Q: The target is a lipoyl-binding domain-containing protein from bacteria.
Target sequence: MAEFTVVLPQYGMGMQDGEIVKWLKGPGDRVAEGENLVEVEAAKTTVEVPSPVSGTVLRIIAEEGETVDVRAPIMVIETE
Starting antibody Fv, heavy and light chains: VH: EVQLLESGGGLVQPGGSLRLSCAASGFTFSKTAMSWVRQAPGKGLEWVSAIRSRSGSTYYADSVKGRFTISRDNSKNTLYLQMNSLRAEDTAVYYCAKGPFNFDYWGQGTLVTVSS VL: DIQMTQSPSSLSASVGDRVTITCRASQSYGNLLNWYQQKPGKAPKLLIYATNNLDSGVPSRFSGSGSGTDFTLTISSLQPEDFATYYCQQLDEGNTLTFGQGTKVEIK

Folding the sequences together gives this model.
């Protein structure tokens, strides 16, 4: 049983942070690789962050309404 | 150009109180979680406290629970640490850090000395 | 609270040496382990986040690995600017953080 930390990706040159707009998944939810986890606003553009792995959401690290840095941890997924 | 500037350090007797401030700029303070980290002279780093931006939830190391209070004033872009019932072991440089977890930006620190 | 134990507490090495520092957590917690470098009189600098990701501007000679309770920072070829104290740091389940006690890397 392994744990995978999802971090906020850099979506554009110069992106340094993003606001967590809305979590689409929560603790206990099953997710497939590529399934969208969260809506993030950066530079007035909203993007959805896809899961890099399949598994079950263990915990949410970043709160809705918070601005987090690129590469900051936002969620933990239990794989396998 | 994230900037963090701590102030309010000084010499205080055991049992005394002190309030530290951290002035923040270069980011949206009201939406950003903030932390305090300290370092006793010649010793390692010790996380002290964090405050979340949305929920306002506060978290403390066991060594300071019940004695220290983290707070923020979003209208002034300022983070605070109220330190009560100070002990000699609280002597340290206190750093303000941006974020709850990944500390990419730190202030210069402010020295708190607790001695009789 | 989890405990973070670094090994060794100090080491002496020469420029060009491969240096390995380990960090052991008393409990497993999500592989949310960071490494920091600190030089005297300076605030710490983030090197590696989430076990094995280099922070922006960090030279590629630094690498991180590990999982569960055992984590490693490696410097593949030590440079003069790498003489510093290194700290691991982990988030625990109660949204608190713990730093390791530090590893001082000194010039031989």
């Amino acid at each position: 049983m392994a744990e995978f930390t999802v971090v906020l990706p850099q979506y554009g040159m110069g992106m340094q942070d993003g606001e967590i707009v809305k979590w689409l998944k929560g603790p206990g939810d099953r997710v497939a690789e590529g399934e969208n986890l969260v809506e993030v606003e950066a530079a007035k553009t909203t993007v959805e962050v896809p899961s890099p792995v399949s598994g079950t959401v263990l915990r949410i690290i970043a709160e809705e309404g918070e601005t987090v840095d690129v590469r900051a941890p936002i969620m933990v997924i239990e794989t396998e | 150009e994230v900037q963090l500037l701590e102030s309010g350090g000084g010499l205080v007797q055991p049992g005394g109180s002190l309030r530290l401030s951290c002035a923040a700029s270069g980011f949206t303070f009201s939406k950003t979680a903030m932390s305090w980290v300290r370092q006793a002279p010649g010793k390692g780093l010790e996380w002290v406290s964090a405050i979340r931006s949305r929920s306002g939830s506060t978290y403390y190391a066991d060594s300071v629970k019940g004695r220290f209070t983290i707070s923020r004033d979003n209208s002034k872009n300022t983070l605070y640490l109220q330190m009560n019932s100070l002990r000699a072991e609280d002597t340290a440089v206190y750093y303000c850090a941006k974020g709850p977890f990944n500390f990419d930006y730190w202030g210069q620190g402010t020295l708190v000395t607790v001695s009789s | 609270d989890i405990q973070m134990t670094q090994s060794p507490s100090s080491l002496s090495a020469s420029v060009g040496d491969r240096v390995t520092i380990t960090c052991r957590a008393s409990q497993s917690y999500g592989n949310l382990l960071n490494w920091y470098q600190q030089k005297p009189g300076k605030a710490p600098k983030l090197l590696i986040y989430a076990t094995n990701n280099l922070d922006s501007g960090v030279p590629s000679r630094f690498s991180g690995s590990g999982s569960g309770t055992d984590f490693t920072l490696t410097i593949s070829s030590l440079q003069p600017e790498d003489f510093a104290t290194y700290y691991c740091q982990q988030l625990d389940e109660g949204n608190t953080l713990t730093f390791g006690q530090g590893t001082k890397v000194e010039i031989k």
Residues are numbered sequentially along each chain. All structures and outcomes here, binding included, are predicted by a structure prediction model; no assay has measured them. Step one joins two swaps, heavy K31L in CDR-H1 and light G30Y in CDR-L1. How does K31L/G30Y do?

A: It ranks far worse than the starting design, which remains the current lead. In the lead, heavy K31 packs against target E19, forms a salt bridge with it, and shares a backbone-to-backbone hydrogen bond with target T67. Light G30 contributes a backbone hydrogen bond to target E3. With both swaps in place, the model finds no binding arrangement it trusts. Leucine has no charge to offer E19, which probably costs something, but the swaps came together and the blame can't be divided.

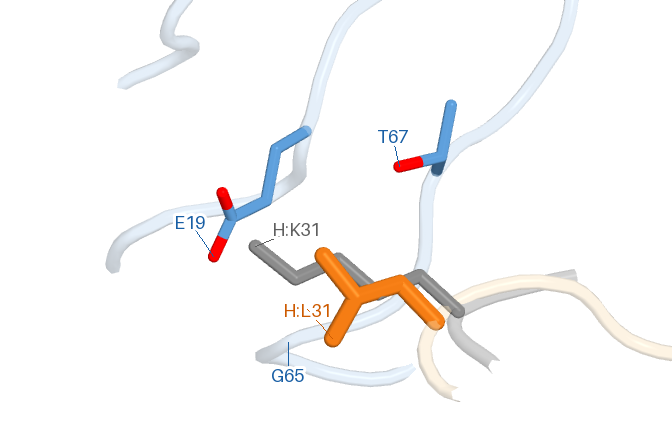
Heavy K31L, with the old side chain in gray, the new one in orange, and target E19, G65 and T67 in blue. Throughout, dashed lines are the polar contacts of just the one model drawn; the text goes by what most predictions agree on, which may be fewer bonds.

Q: Going back to the starting design, what does light N31V do? That is also in CDR-L1.

A: The predicted effect is neutral: it ranks about level, so it isn't carried forward. The N31 side chain hydrogen-bonds to the backbone of target E3. V31 gives that up and only grazes target T5, R59, I61 and V76. Elsewhere, light L91 now packs on I61 and the backbone of light D92 hydrogen-bonds to R59, while light L32 loses its packing on P73. These gains and losses may roughly cancel, which would suggest that the N31 side-chain bond is not essential.

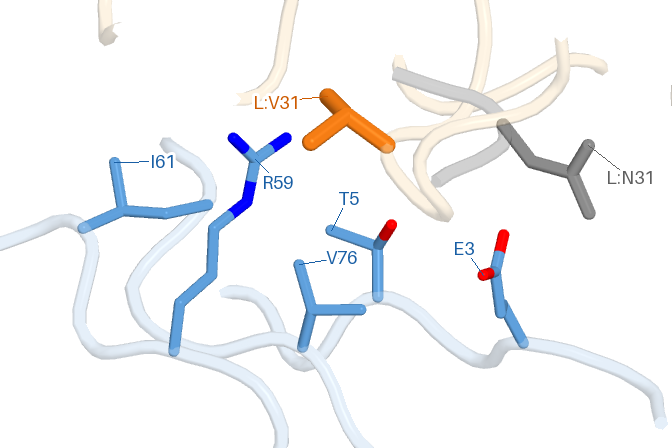
Light N31V beside target E3, T5, R59, I61 and V76.

Q: The next swap is light E93Y, in CDR-L3, on the same lead.

A: It ranks better and becomes the current lead. E93 has no steady contact with the target, whereas Y93 packs on target R59. The backbone of light D92 also gains a hydrogen bond to R59, though heavy F101 loses its packing on target I61. A likely reason for the gain is that the broad aromatic ring gives R59 a surface to lie against, where the glutamate was idle.

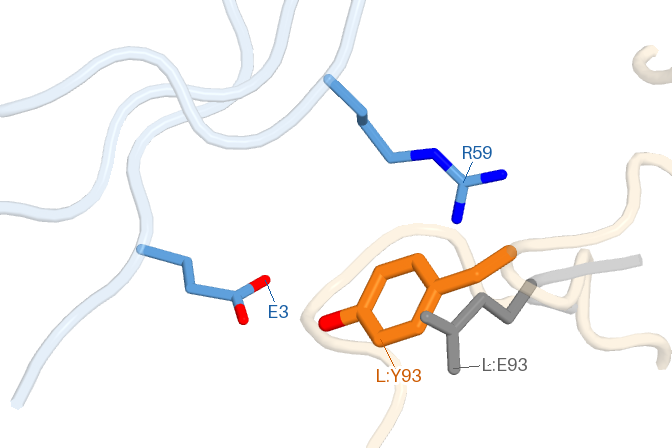
Light E93Y, with target E3 and R59.

Q: With Y93 in place, take heavy T32H in CDR-H1.

A: This swap is expected to hurt badly, and the current lead stays. T32 makes only slight contact with target T67, so little is lost directly. Even so, with H32 the model no longer settles on a believable pose. Histidine is much bulkier than threonine and may be hard to fit here, but the contacts alone don't explain so large a drop.

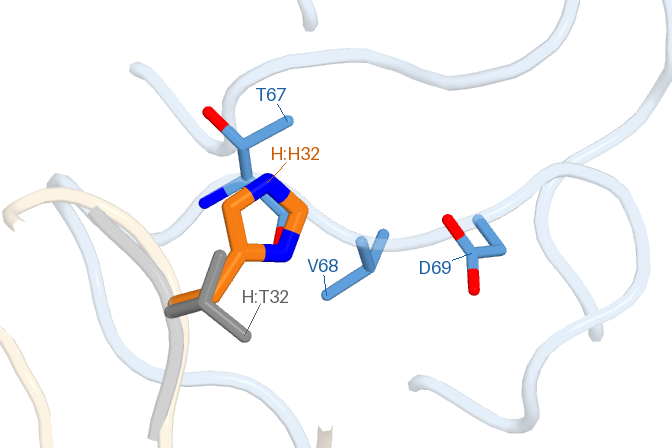
Heavy T32H near target T67, V68 and D69.

Q: Now light G30D, in CDR-L1, on that same lead.

A: It ranks worse, and the lead is unchanged. G30 lightly touches target E3. D30 packs on E3 and T5 and hydrogen-bonds to T5, and heavy F101 regains its packing on I61. So the swap adds contacts and still loses ground. The probable cost is charge: the aspartate sits close to E3, and two negative side chains repel.

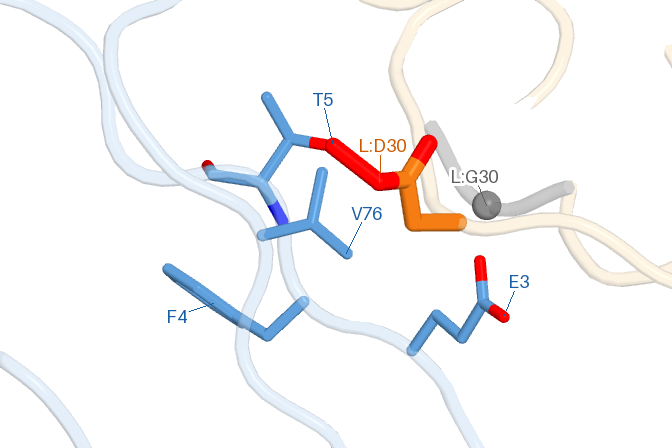
Light G30D, with the old binder laid onto the new pose, and target E3, F4, T5 and V76.

Q: In CDR-H3, what about heavy N102T?

A: The predicted effect is strongly negative, so N102 stays in the current lead. N102 packs on target P73; with T102, the predicted complex loses any dependable pose. Threonine is also small and polar, so the contact list doesn't show why the change matters so much. It may be that asparagine's amide group does something threonine can't.

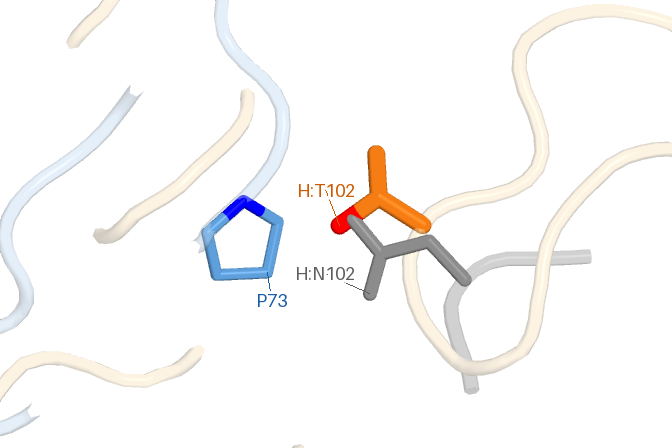
Heavy N102T beside target P73.

Q: Heavy T32H comes up again, this time paired with light L91F in CDR-L3. Does T32H/L91F fare any differently?

A: No, it ranks far lower than the current lead, which is kept. T32 still only brushes target T67, and L91 packs on target R59. With both swaps, neither new side chain can be placed at the target with confidence. T32H alone is already expected to hurt badly on this lead, so this step says little about L91F.

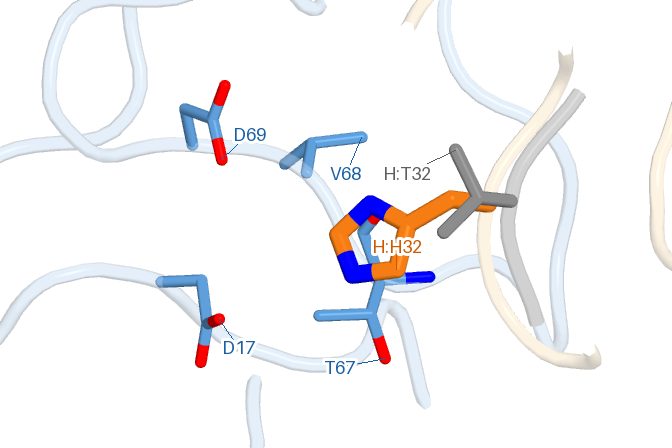
Heavy T32H, with target D17, T67, V68 and D69.

Q: L91F also appears with a different partner, heavy R54G in CDR-H2. How does R54G/L91F rank?

A: It ranks better, and both swaps join Y93 in the current lead. R54 makes only light contact with target E63, E64, G65 and E66, and G54 still grazes all but G65. L91 packs on R59, while F91 lightly touches R59 and I61. Heavy F101 packs on I61 again, but light N31 loses its side-chain hydrogen bond to the E3 backbone and light L32 its packing on P73. This doesn't add up to a clear explanation, and the step can't show which swap helps.

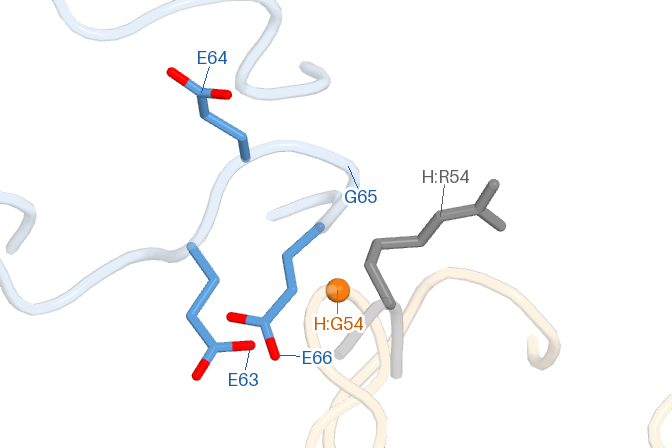
Heavy R54G, with target E63, E64, G65 and E66.

Q: Two aspartates next: heavy N102D in CDR-H3 with light N31D in CDR-L1.

A: N102D/N31D is expected to hurt badly, and the current lead holds. D102 touches target P73 as lightly as N102 does. At light 31, the asparagine's backbone hydrogen bond to target E3 disappears, leaving an aspartate close to that glutamate. Light A50 also stops packing on T5. Repulsion between D31 and E3 is a plausible part of the loss, but the share due to each swap is unknown.

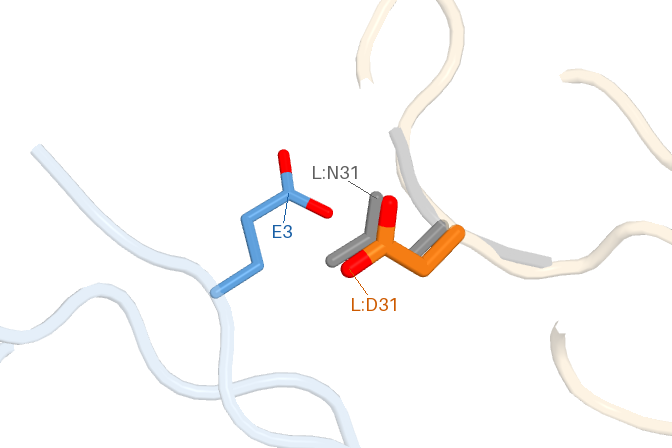
Light N31D facing target E3.

Q: Position 54 in CDR-H2 is now glycine. What if it becomes isoleucine, heavy G54I?

A: It ranks worse, so the glycine stays. G54 only skims target E63, E64 and E66, while I54 packs on G65 and E66. Light L32 gains packing on P73, and light Y49 shifts its packing from P73 to R71. The extra contact doesn't pay off, perhaps because a greasy side chain gains little beside charged glutamates.

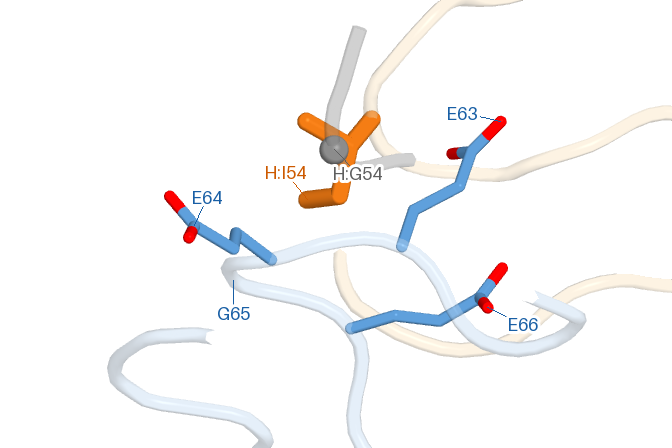
Heavy G54I among target E63, E64, G65 and E66.

Q: One residue earlier in the same loop, how does heavy S53G do?

A: It ranks higher and becomes the current lead. S53 makes two hydrogen bonds to target E66, one from its backbone and one from its side chain. G53 keeps the backbone bond and has no side chain to make the other. On contacts alone this looks like a loss, so they don't explain the gain. The reasonable inference is that the serine side chain isn't needed here.

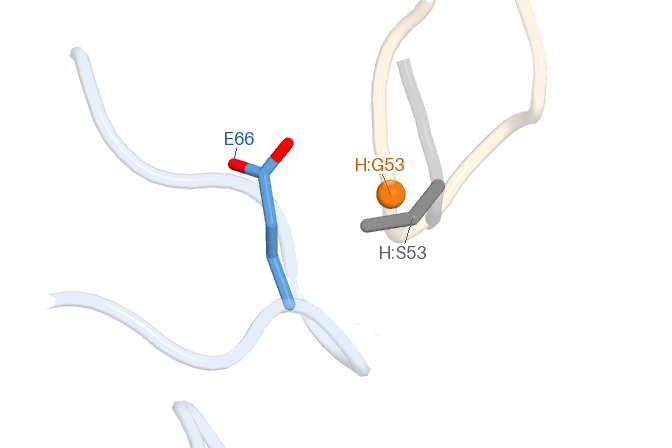
Heavy S53G beside target E66.

Q: On this newer lead, does heavy T32H behave differently?

A: It still ranks worse, though the predicted drop is smaller than before, and T32 is retained. This time the histidine is placed: H32 packs on target D17 and T67, and its side chain hydrogen-bonds to the T67 backbone. Heavy K31 also packs on T67, and light N31 regains its side-chain bond to the E3 backbone. The contacts improve while the ranking falls, so they don't account for the result. The histidine's bulk may carry a cost they don't show.

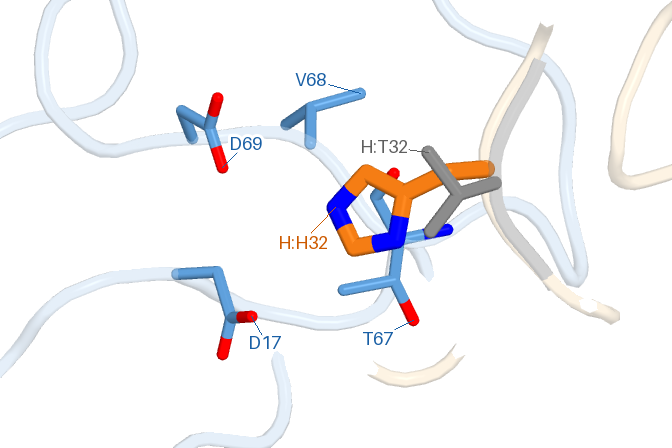
Heavy T32H, on the newer lead, with target D17, T67, V68 and D69.

Q: Back at position 54, what about an aromatic, heavy G54F?

A: The predicted effect is strongly negative, and G54 remains. F54 packs on target G65, where the glycine only brushes E63, E64, G65 and E66. Heavy K31 adds packing on E66, and heavy R52 adds a salt bridge with E63. None of that rescues the ranking, and the contacts don't say why. As with I54, a large hydrophobic side chain seems ill suited to this spot.

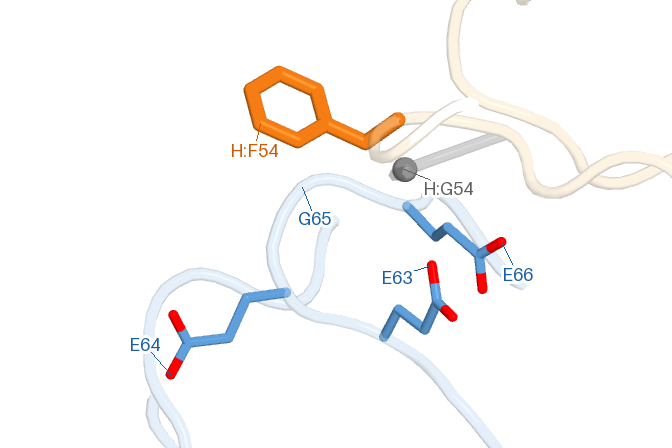
Heavy G54F, with target E63, E64, G65 and E66.

Q: In CDR-L1, light L32K replaces a hydrophobic side chain with a charged one.

A: It ranks far worse, so L32 stays in the current lead. L32 packs on target R59, I61 and V76; K32 leaves the model without a pose it can stand behind. Lysine probably fails because its charge is poorly matched to I61 and V76 and is repelled by the like charge of R59.

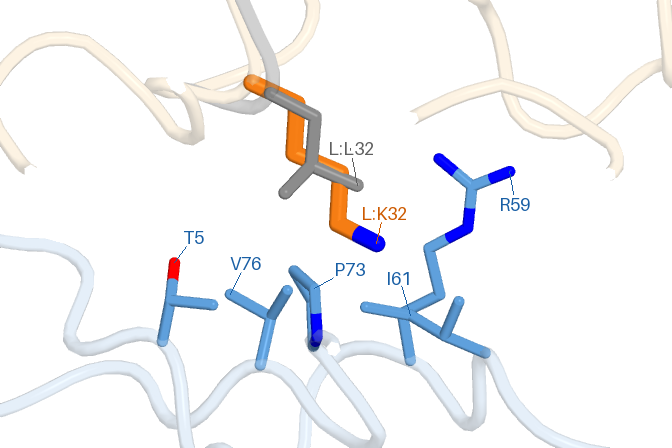
Light L32K, laid onto the earlier design's pose, with target T5, R59, I61, P73 and V76.

Q: And heavy R52K, in CDR-H2, which keeps the positive charge?

A: It is expected to hurt badly, and R52 is kept. R52 hydrogen-bonds through its side chain to the I61 backbone, packs on target E63 and forms a salt bridge with target E66. With K52, no trustworthy pose remains. Charge alone is apparently not enough: lysine has fewer hydrogen-bonding groups than arginine, so it may not cover all these roles at once.

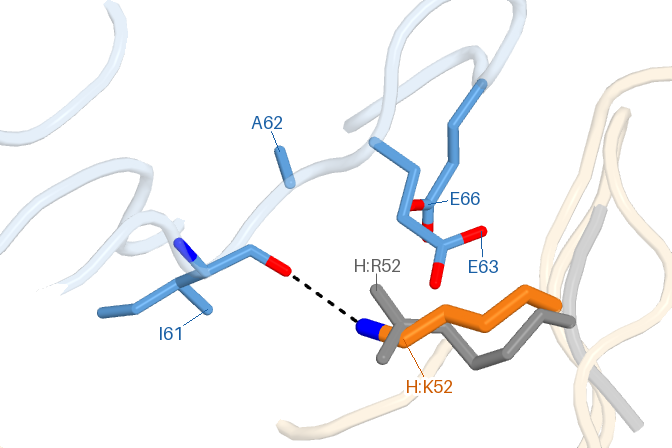
Heavy R52K, with target I61, A62, E63 and E66.

Q: Which design ends up as the overall best?

A: The one reached with S53G. It carries heavy S53G/R54G and light L91F/E93Y, and it ranks far better than the starting design, with a confidently predicted interface.
Final antibody Fv, heavy and light chains: VH: EVQLLESGGGLVQPGGSLRLSCAASGFTFSKTAMSWVRQAPGKGLEWVSAIRGGSGSTYYADSVKGRFTISRDNSKNTLYLQMNSLRAEDTAVYYCAKGPFNFDYWGQGTLVTVSS VL: DIQMTQSPSSLSASVGDRVTITCRASQSYGNLLNWYQQKPGKAPKLLIYATNNLDSGVPSRFSGSGSGTDFTLTISSLQPEDFATYYCQQFDYGNTLTFGQGTKVEIK

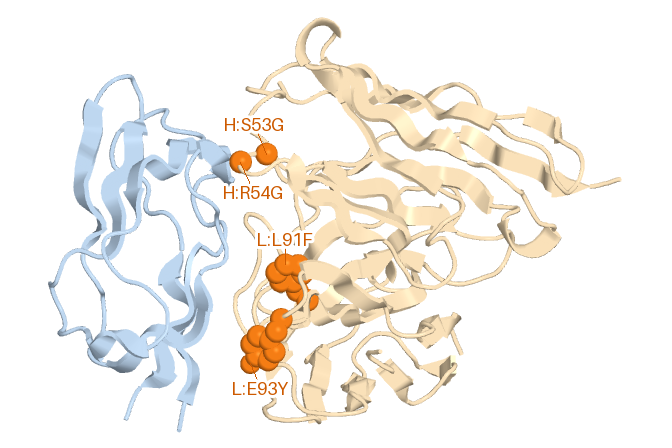
The whole final complex, with the target in pale blue, the binder in pale orange, and the side chains that differ from the start as orange spheres.

Q: So what does this target want from a binder?

A: On the heavy chain, the predictions favor positive charge facing the target's acidic residues. K31 pairs with E19, R52 with E66 and K98 with D69. R52 should stay arginine, since even lysine ranks far worse; K31 was only tested alongside another swap, and K98 not at all. Around them, small residues do best: glycine at 53, glycine rather than isoleucine or phenylalanine at 54, and threonine rather than histidine at 32. Whether G54 itself beats the original arginine is unsettled, because R54G came with L91F. In CDR-H3, N102 is worth keeping, and F101, never varied, packs on I61 and P73.

On the light chain, position 32 needs a hydrophobic side chain for I61 and V76, and position 93 favors an aromatic one against R59. F91 also packs on R59, but its own benefit isn't isolated. Position 31 tolerates valine about as well as asparagine.

What the predictions advise against is negative charge near E3, clearly at light 30 and probably at light 31, a lysine at light 32, and bulk at heavy 32 or 54. They also warn against counting contacts: several swaps add them and still rank lower.